Designing a minibinder against an HxlR family transcriptional regulator

The binder covers a surface built from helices, strands and a proline-containing loop, where arginines lie among nonpolar side chains. This surface belongs to the target, an HxlR family transcriptional regulator from Actinomycetes.

Target sequence: MRSSVEDAPEYCAIEFAMEVLGGRWKLAILKQLVSGTHRFGELRRALPGITQRMLTRQLRELEADGLVTRTVHREVPPRVEYALTDVGRSLDAITAQLDTWGRWYQETVRRTPAAGAGAEPAGTGSHSVVRISS

The starting binder, a helical protein of 78 residues: SNEELEEMLGEIARMDPAERGRYVDGQVEFLEERRRRGDPDDDDADDAYAYLLFIVEALPEHLSDAQRERVLRALAAP

In silico complex, binder last:
């Protein structure tokens, strides 16, 4: 975890949650899995910029924290899939609220159009923050 | 399920060394072949990658040093 030998006397529960959920990719992965089980490659493609190694590391940590489970199917090659556990699914409302707030913030605070509503054409992506396809 | 995964690992662990070597080599060759196609959306390449990584982590005692090194080189390739 954070090397924060965190024995801070006034622990904030949100700091604790961030130790579990923090980082660039974990909440994005969890949000993607809300829609159901995903193959490894489906997750990788849904998370632009993530490498195979980074996705593997994130999934291991999510498994270790009890949020995600893995299954392997006998195919050629064997197919590896990931899904939310019940604990992982308890975060569905949180990820939805963060997604909603993030869109509001982008549209309201970060969008400073020189020319109005058409200043942000589709497909250009003014944020490289996770665009999780659903 | 975890049961299916454990069965597969058990099957690999019970292979004799020559059979296991051919099995592992086949999985590496499959991954390398799919990579040569250059398709960024190749789910079979991604599955092969994830499976090989899992094997090397779950069965380190059942791979010879040479087999392990070959797998690790394949996983490290761009």
């Amino acid at each position: 975890m954070r090397s924060s030998v965190e024995d801070a006397p006034e622990y904030c529960a949100i700091e604790f949650a961030m130790e579990v959920l923090g980082g660039r990719w974990k909440l994005a992965i969890l949000k993607q899995l809300v829609s159901g089980t995903h193959r490894f490659g489906e997750l990788r493609r849904a998370l632009p910029g993530i490498t195979q190694r980074m996705l593997t590391r994130q999934l291991r940590e999510l498994e270790a924290d009890g949020l995600v489970t893995r299954t392997v199917h006998r195919e050629v090659p064997p197919r590896v899939e990931y899904a939310l556990t019940d604990v992982g699914r308890s975060l569905d409302a949180i990820t939805a609220q963060l997604d909603t707030w993030g869109r509001w913030y982008q549209e309201t605070v970060r969008r400073t159009p020189a020319a109005g509503a058409g200043a942000e054409p589709a497909g250009t992506g003014s944020h490289s923050v996770v665009r999780i396809s659903s | 399920s975890n049961e299916e995964l454990e069965e597969m690992l058990g099957e690999i662990a019970r292979m004799d060394p020559a059979e296991r070597g051919r099995y592992v080599d086949g999985q590496v060759e499959f991954l390398e072949e799919r990579r040569r196609r250059g398709d960024p959306d190749d789910d079979d390449a991604d599955d092969a990658y994830a499976y090989l990584l899992f094997i090397v982590e779950a069965l380190p005692e059942h791979l010879s040093d040479a087999q392990r090194e070959r797998v690790l080189r394949a996983l490290a390739a761009p």

All structures and binding effects here are computed, not measured. Each candidate is made from, and compared with, the best design so far, called the template. Substitutions are always in the binder, and target residues are labelled as such.

Candidate 1. E4S+P40K+A48M alters three sites. In the binder's first helix, E4 rests against target R74; in a loop, P40 makes a backbone hydrogen bond to target R44; and in helix 3, A48 lies on target P77. The variant shows essentially unchanged predicted binding, and the template stays. S4 loses its contact, while K40 and M48 keep those of their predecessors. A backbone bond can survive a change of side chain, though gains and losses may also cancel here.

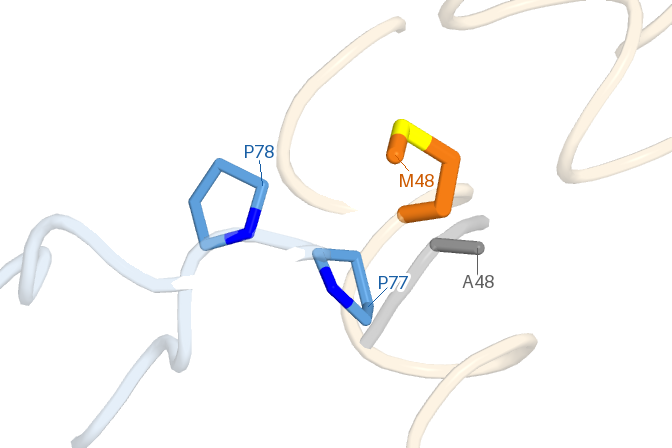
A48M beside target P77 and P78, with the old side chain gray, the new one orange and target residues blue. Each close-up shows one of several predicted models, with close polar atoms joined by dashes; only those that persist from model to model count as bonds in the text.

Candidate 2. R34A shortens a helix 2 arginine that has no lasting contact with the target. The predicted effect on the binder's hold: tighter, so R34A is carried forward. A34 makes no contact either, but the interface shifts: binder D47 gains a hydrogen bond to the backbone of target G41, while binder P40 and D41 lose contacts. The benefit seems indirect, perhaps because a less positive binder suits an arginine-rich surface.

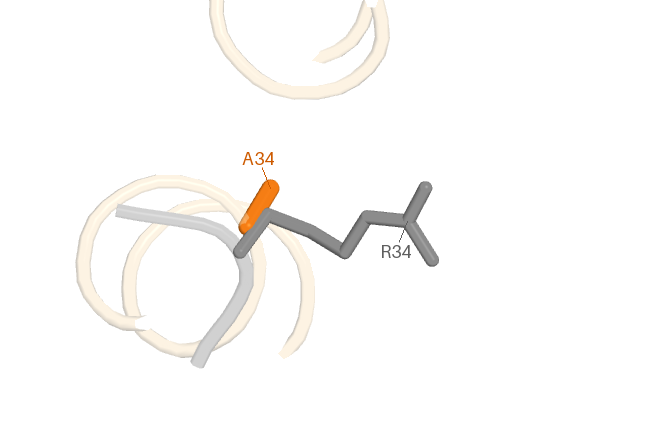
R34A, with no target residue near enough to be drawn.

Candidate 3. F54Q puts a polar amide in place of a helix 3 ring that lies against target R70 and V72. The variant is predicted to bind far worse and is set aside. It cannot be placed reliably on the target, so its contacts are unknown. Glutamine probably lacks the broad nonpolar face needed to cover this part of the target's strands.

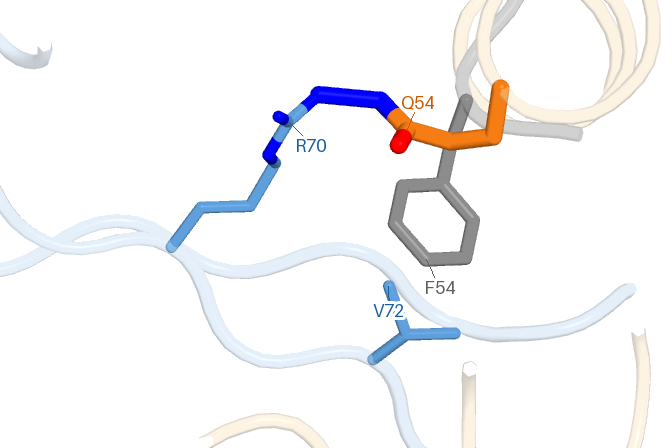
F54Q with target R70 and V72.

Candidate 4. Y51Q replaces another helix 3 ring, which touches target V72, P78 and V80. Were the binder to take it on, the expected result would be a loss of binding, so Y51 stays. Again no dependable bound arrangement emerges. Valine and proline side chains offer an amide no hydrogen bonds, so a ring is plausibly the better partner.

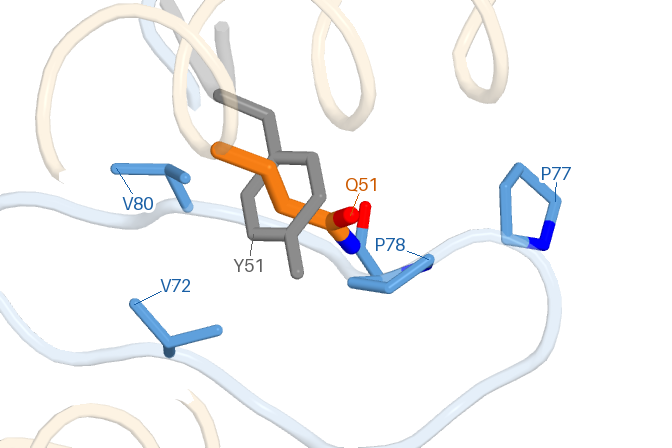
Y51Q, laid onto the template's pose, with target V72, P77, P78 and V80.

Candidate 5. E4V+Y49W+L72E spans three helices. Binder E4 only grazes target V72, H73 and R74, binder Y49 sits against target F40 and Q52, and L72 in helix 4 has no stable partner on the target. The combination produces much tighter predicted binding and becomes the template. V4 now nestles against target V72 and R74. W49 covers target F40, Q52 and R53 and hydrogen bonds to that glutamine, while E72 forms a salt bridge, a pairing of opposite charges, with target R53. Better packing and charge matching could both help, but this candidate cannot separate them.

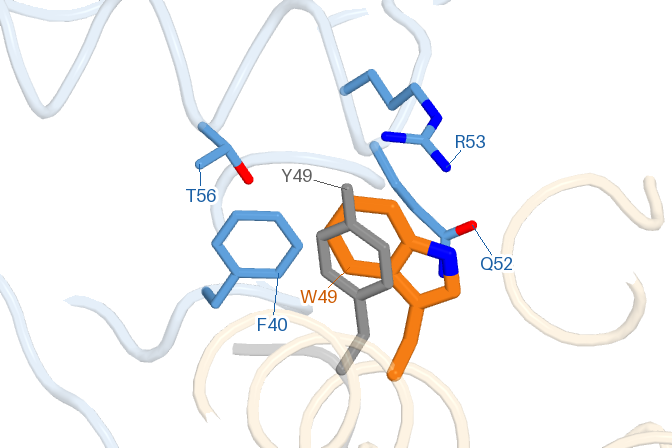
Y49W with target F40, Q52, R53 and T56.

Candidate 6. F54W enlarges a ring that, in the current template, only brushes target R60, R70 and V80. The variant shows improved binding in the prediction and is kept. W54 settles onto target V80, although binder W49 loses touch with target F40. The larger ring probably reaches across a gap, consistent with glutamine's poor showing at this position.

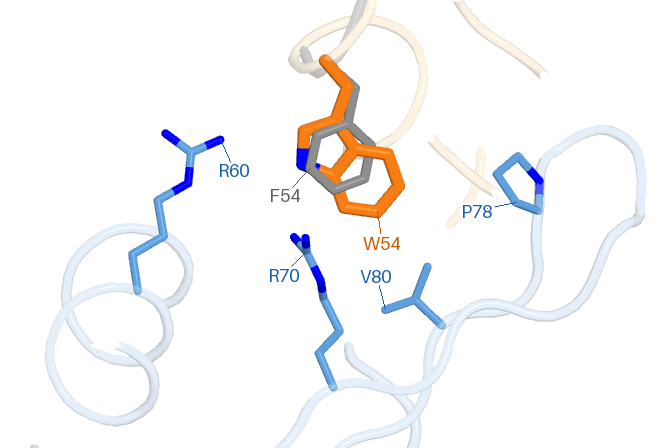
F54W with target R60, R70, P78 and V80.

Candidate 7. Q27R lengthens a helix 2 side chain at the fringe of target V76 and P77. The modelled hold is neither tighter nor looser, and Q27 remains. R27 does lean on target V76, but an added peripheral contact may be worth too little to offset restraining a long, charged side chain.

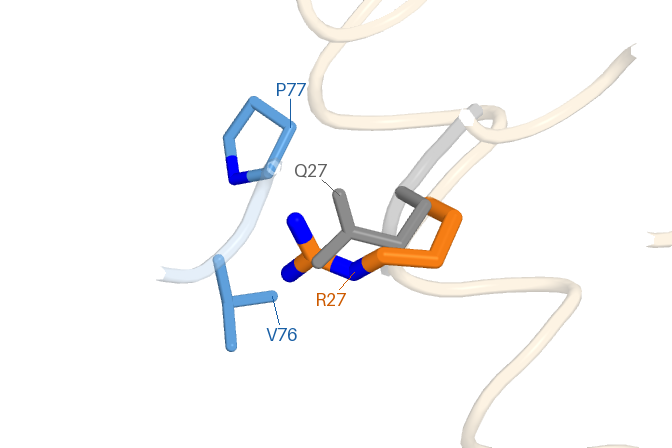
Q27R with target V76 and P77.

Candidate 8. E57M exchanges a helix 3 glutamate, salt-bridged to target R60, for an uncharged side chain of similar length. The variant is computed to bind worse and is dropped. M57 makes only glancing contact with the arginine, so the likely cost is a charge pair lost with little packing in return.

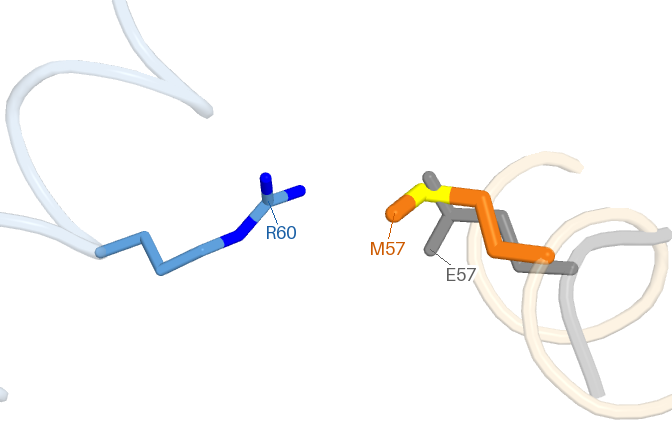
E57M with target R60.

Candidate 9. M8F+Y51I+W54Y reshapes three packing residues: M8 in helix 1 lies on target R74 and P78, binder Y51 on target P77 and P78, and binder W54 on target V80. Adopting all three would bring a large predicted loss of binding, so the template stands. No trustworthy model of the complex results. The new side chains all retain substantial nonpolar surface, which suggests that shape matters too, but none can be blamed individually.

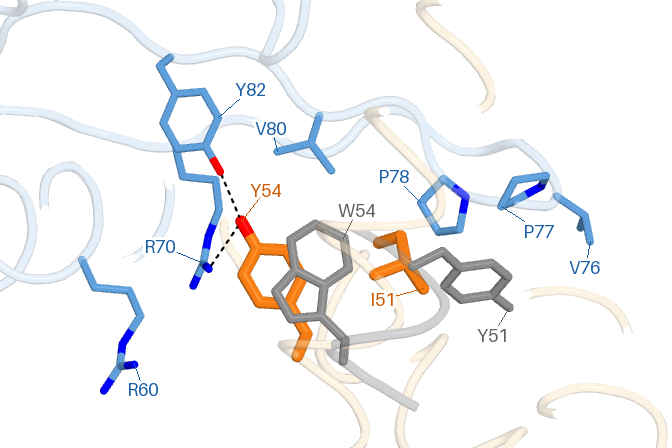
W54Y and Y51I with target R60, R70, V76, P77, P78, V80 and Y82.

Candidate 10. M8A trims the methionine that spans target R74 and P78 to a methyl group. What it produces is much weaker predicted binding, and M8 is retained. The variant has no well-defined position on the target. Methionine's long, flexible chain presumably fits against the target's loop in a way that alanine cannot.

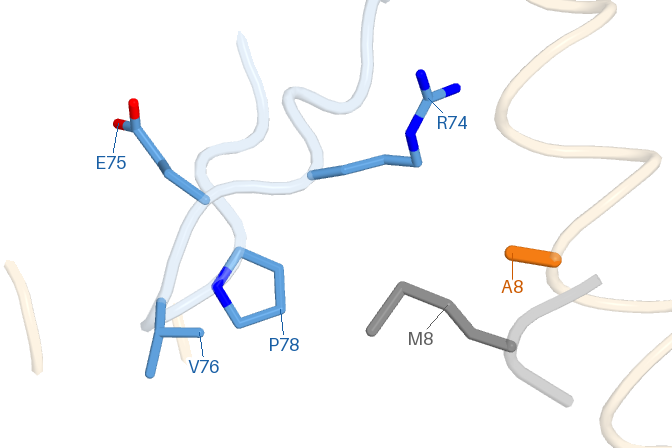
M8A with target R74, E75, V76 and P78.

Candidate 11. V4A removes the branches of the helix 1 valine that meets target V72 and R74. The variant shows sharply reduced predicted binding and is discarded. A4 scarcely reaches either partner, and contacts along helix 3 rearrange. Valine's bulk seems to help seat the binder. Serine may have been tolerated in candidate 1 because it replaced a glutamate that contributed little.

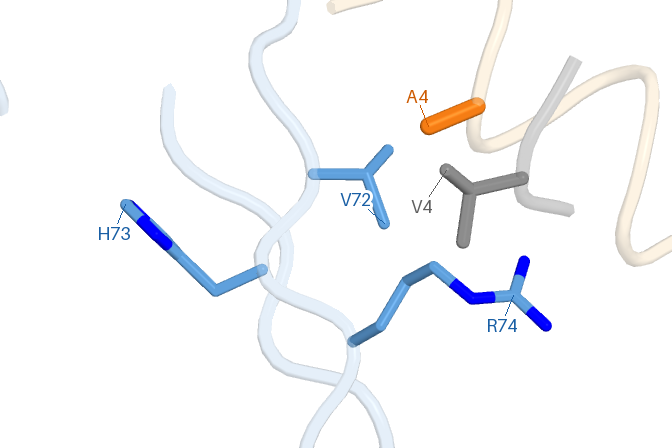
V4A with target V72, H73 and R74.

Candidate 12. A50L enlarges a helix 3 alanine that has no persistent target contact in this template. The computed effect on the hold: tighter, and the variant becomes the template. L50 presses against target F40 and V80, probably filling a nonpolar space that alanine leaves open. Nearby salt bridges also shift: binder D41 gains one with target R45, and binder D44 takes over from D43 at target R39.

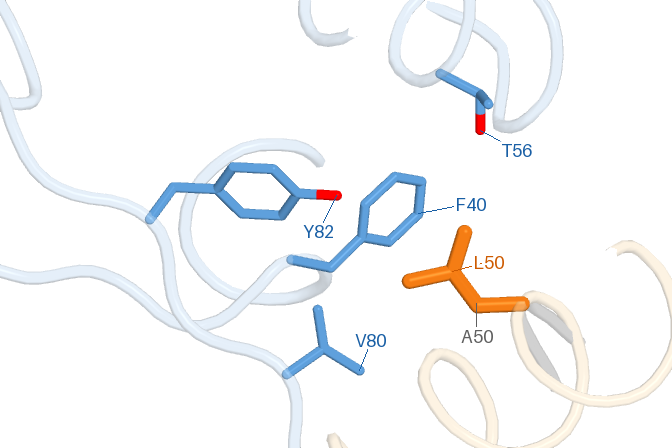
A50L with target F40, T56, V80 and Y82.

Candidate 13. W49F+Y51F+L53D falls entirely within helix 3. Binder W49 touches target Q52 and R53 and hydrogen bonds to the former, binder Y51 covers target P77 and P78, and binder L53 rests on target T56. The variant is predicted to bind worse and is not kept. Both phenylalanines preserve the packing, but the hydrogen bond disappears, and D53 trades target T56 for a salt bridge with target R60. Either loss might outweigh the new charge pair.

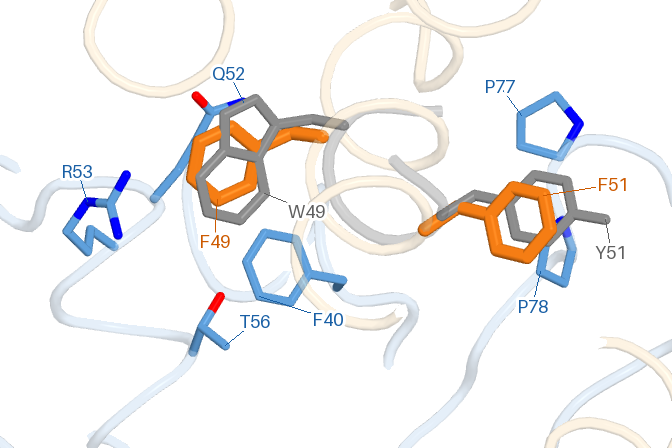
W49F and Y51F with target F40, Q52, R53, T56, P77 and P78.

Candidate 14. D47F replaces a helix 3 aspartate that pairs with target R39 and lies against target P77, P78 and R79. Were the binder to take it on, no real change in binding would be expected, so D47 stays. F47 spreads over target R39, P77, R79 and V80, while binder D43 regains its salt bridge to target R39. New packing and a neighbor's charge may together compensate for the missing acid.

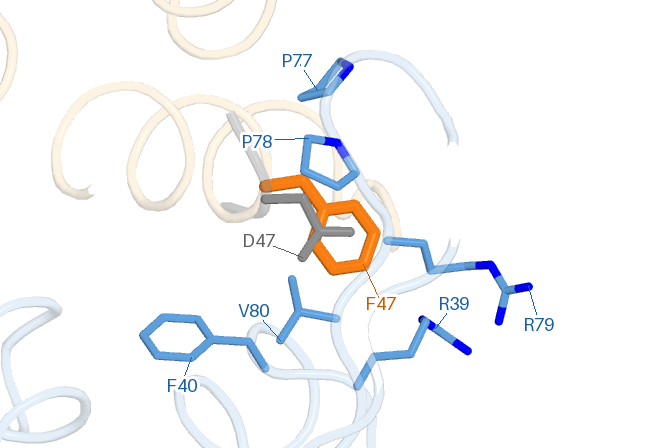
D47F with target R39, F40, P77, P78, R79 and V80.

Candidate 15. Y51F, now alone, removes the hydroxyl from the ring on target P77 and P78. The variant is predicted to bind about as well, and the template is unchanged. F51 keeps the contact with target P78. Read alongside Y51Q, this suggests that the ring matters more than the hydroxyl. It also points to W49F, L53D or both as the likely trouble in candidate 13.

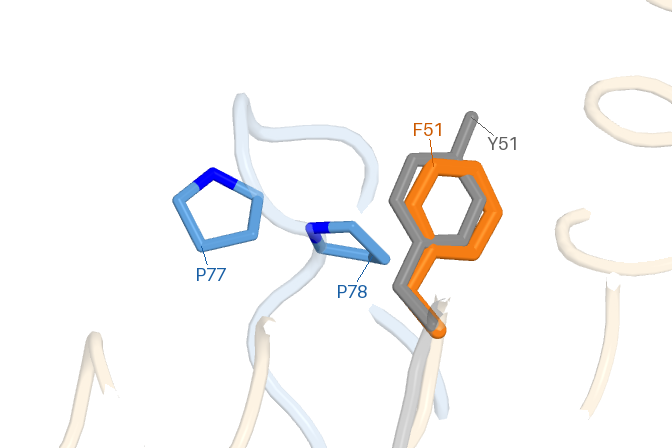
Y51F with target P77 and P78.

Candidate 16. D41S removes the charge from a binder loop residue that forms a salt bridge with target R45. It leaves predicted binding essentially unaltered and is not adopted. S41 hardly reaches the arginine. The bridge may be dispensable because binder D43 also pairs with target R45 in the template.

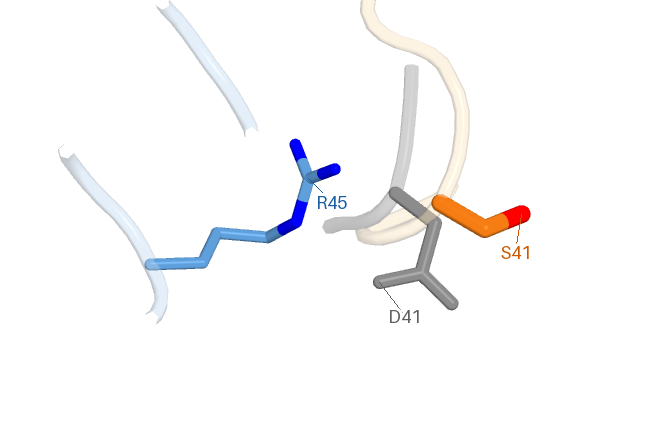
D41S with target R45.

The best design overall is candidate 12, which carries E4V+R34A+Y49W+A50L+F54W+L72E and is predicted to bind far better than the starting binder.

Final sequence: SNEVLEEMLGEIARMDPAERGRYVDGQVEFLEEARRRGDPDDDDADDAWLYLLWIVEALPEHLSDAQRERVERALAAP

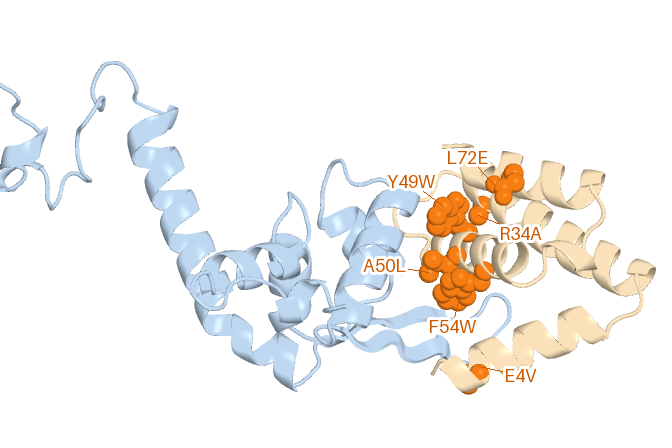
The whole final complex, with the target pale blue, the binder pale orange and side chains that differ from the start as orange spheres.

Against this target, the predictions favor well-fitted nonpolar side chains on binder helices 1 and 3. In helix 1, that means valine at position 4, against target V72 and R74, and methionine at 8, against target R74 and P78. In helix 3, it means leucine at 50 for target F40 and V80, an aromatic ring at 51 for the target's loop prolines, and tryptophan at 54 for target R70, V72 and V80. Binder W49 and L53 also belong to the favored design, though they are varied only in combinations.

Around this core, the predictions favor acids facing the target's arginines. Binder E57, opposite target R60, has the clearest support. The final model also pairs binder E7 and E11 with target R74, binder D46 with target R44, and binder E72 with target R53, none of them tested alone. Binder position 41 tolerates serine and 47 tolerates phenylalanine, while 34 does better with alanine than arginine. The changes to avoid, by these predictions, are shrinking binder positions 4 or 8 to alanine, exchanging the rings at 51 or 54 for a polar chain such as glutamine, and giving up the charge at 57.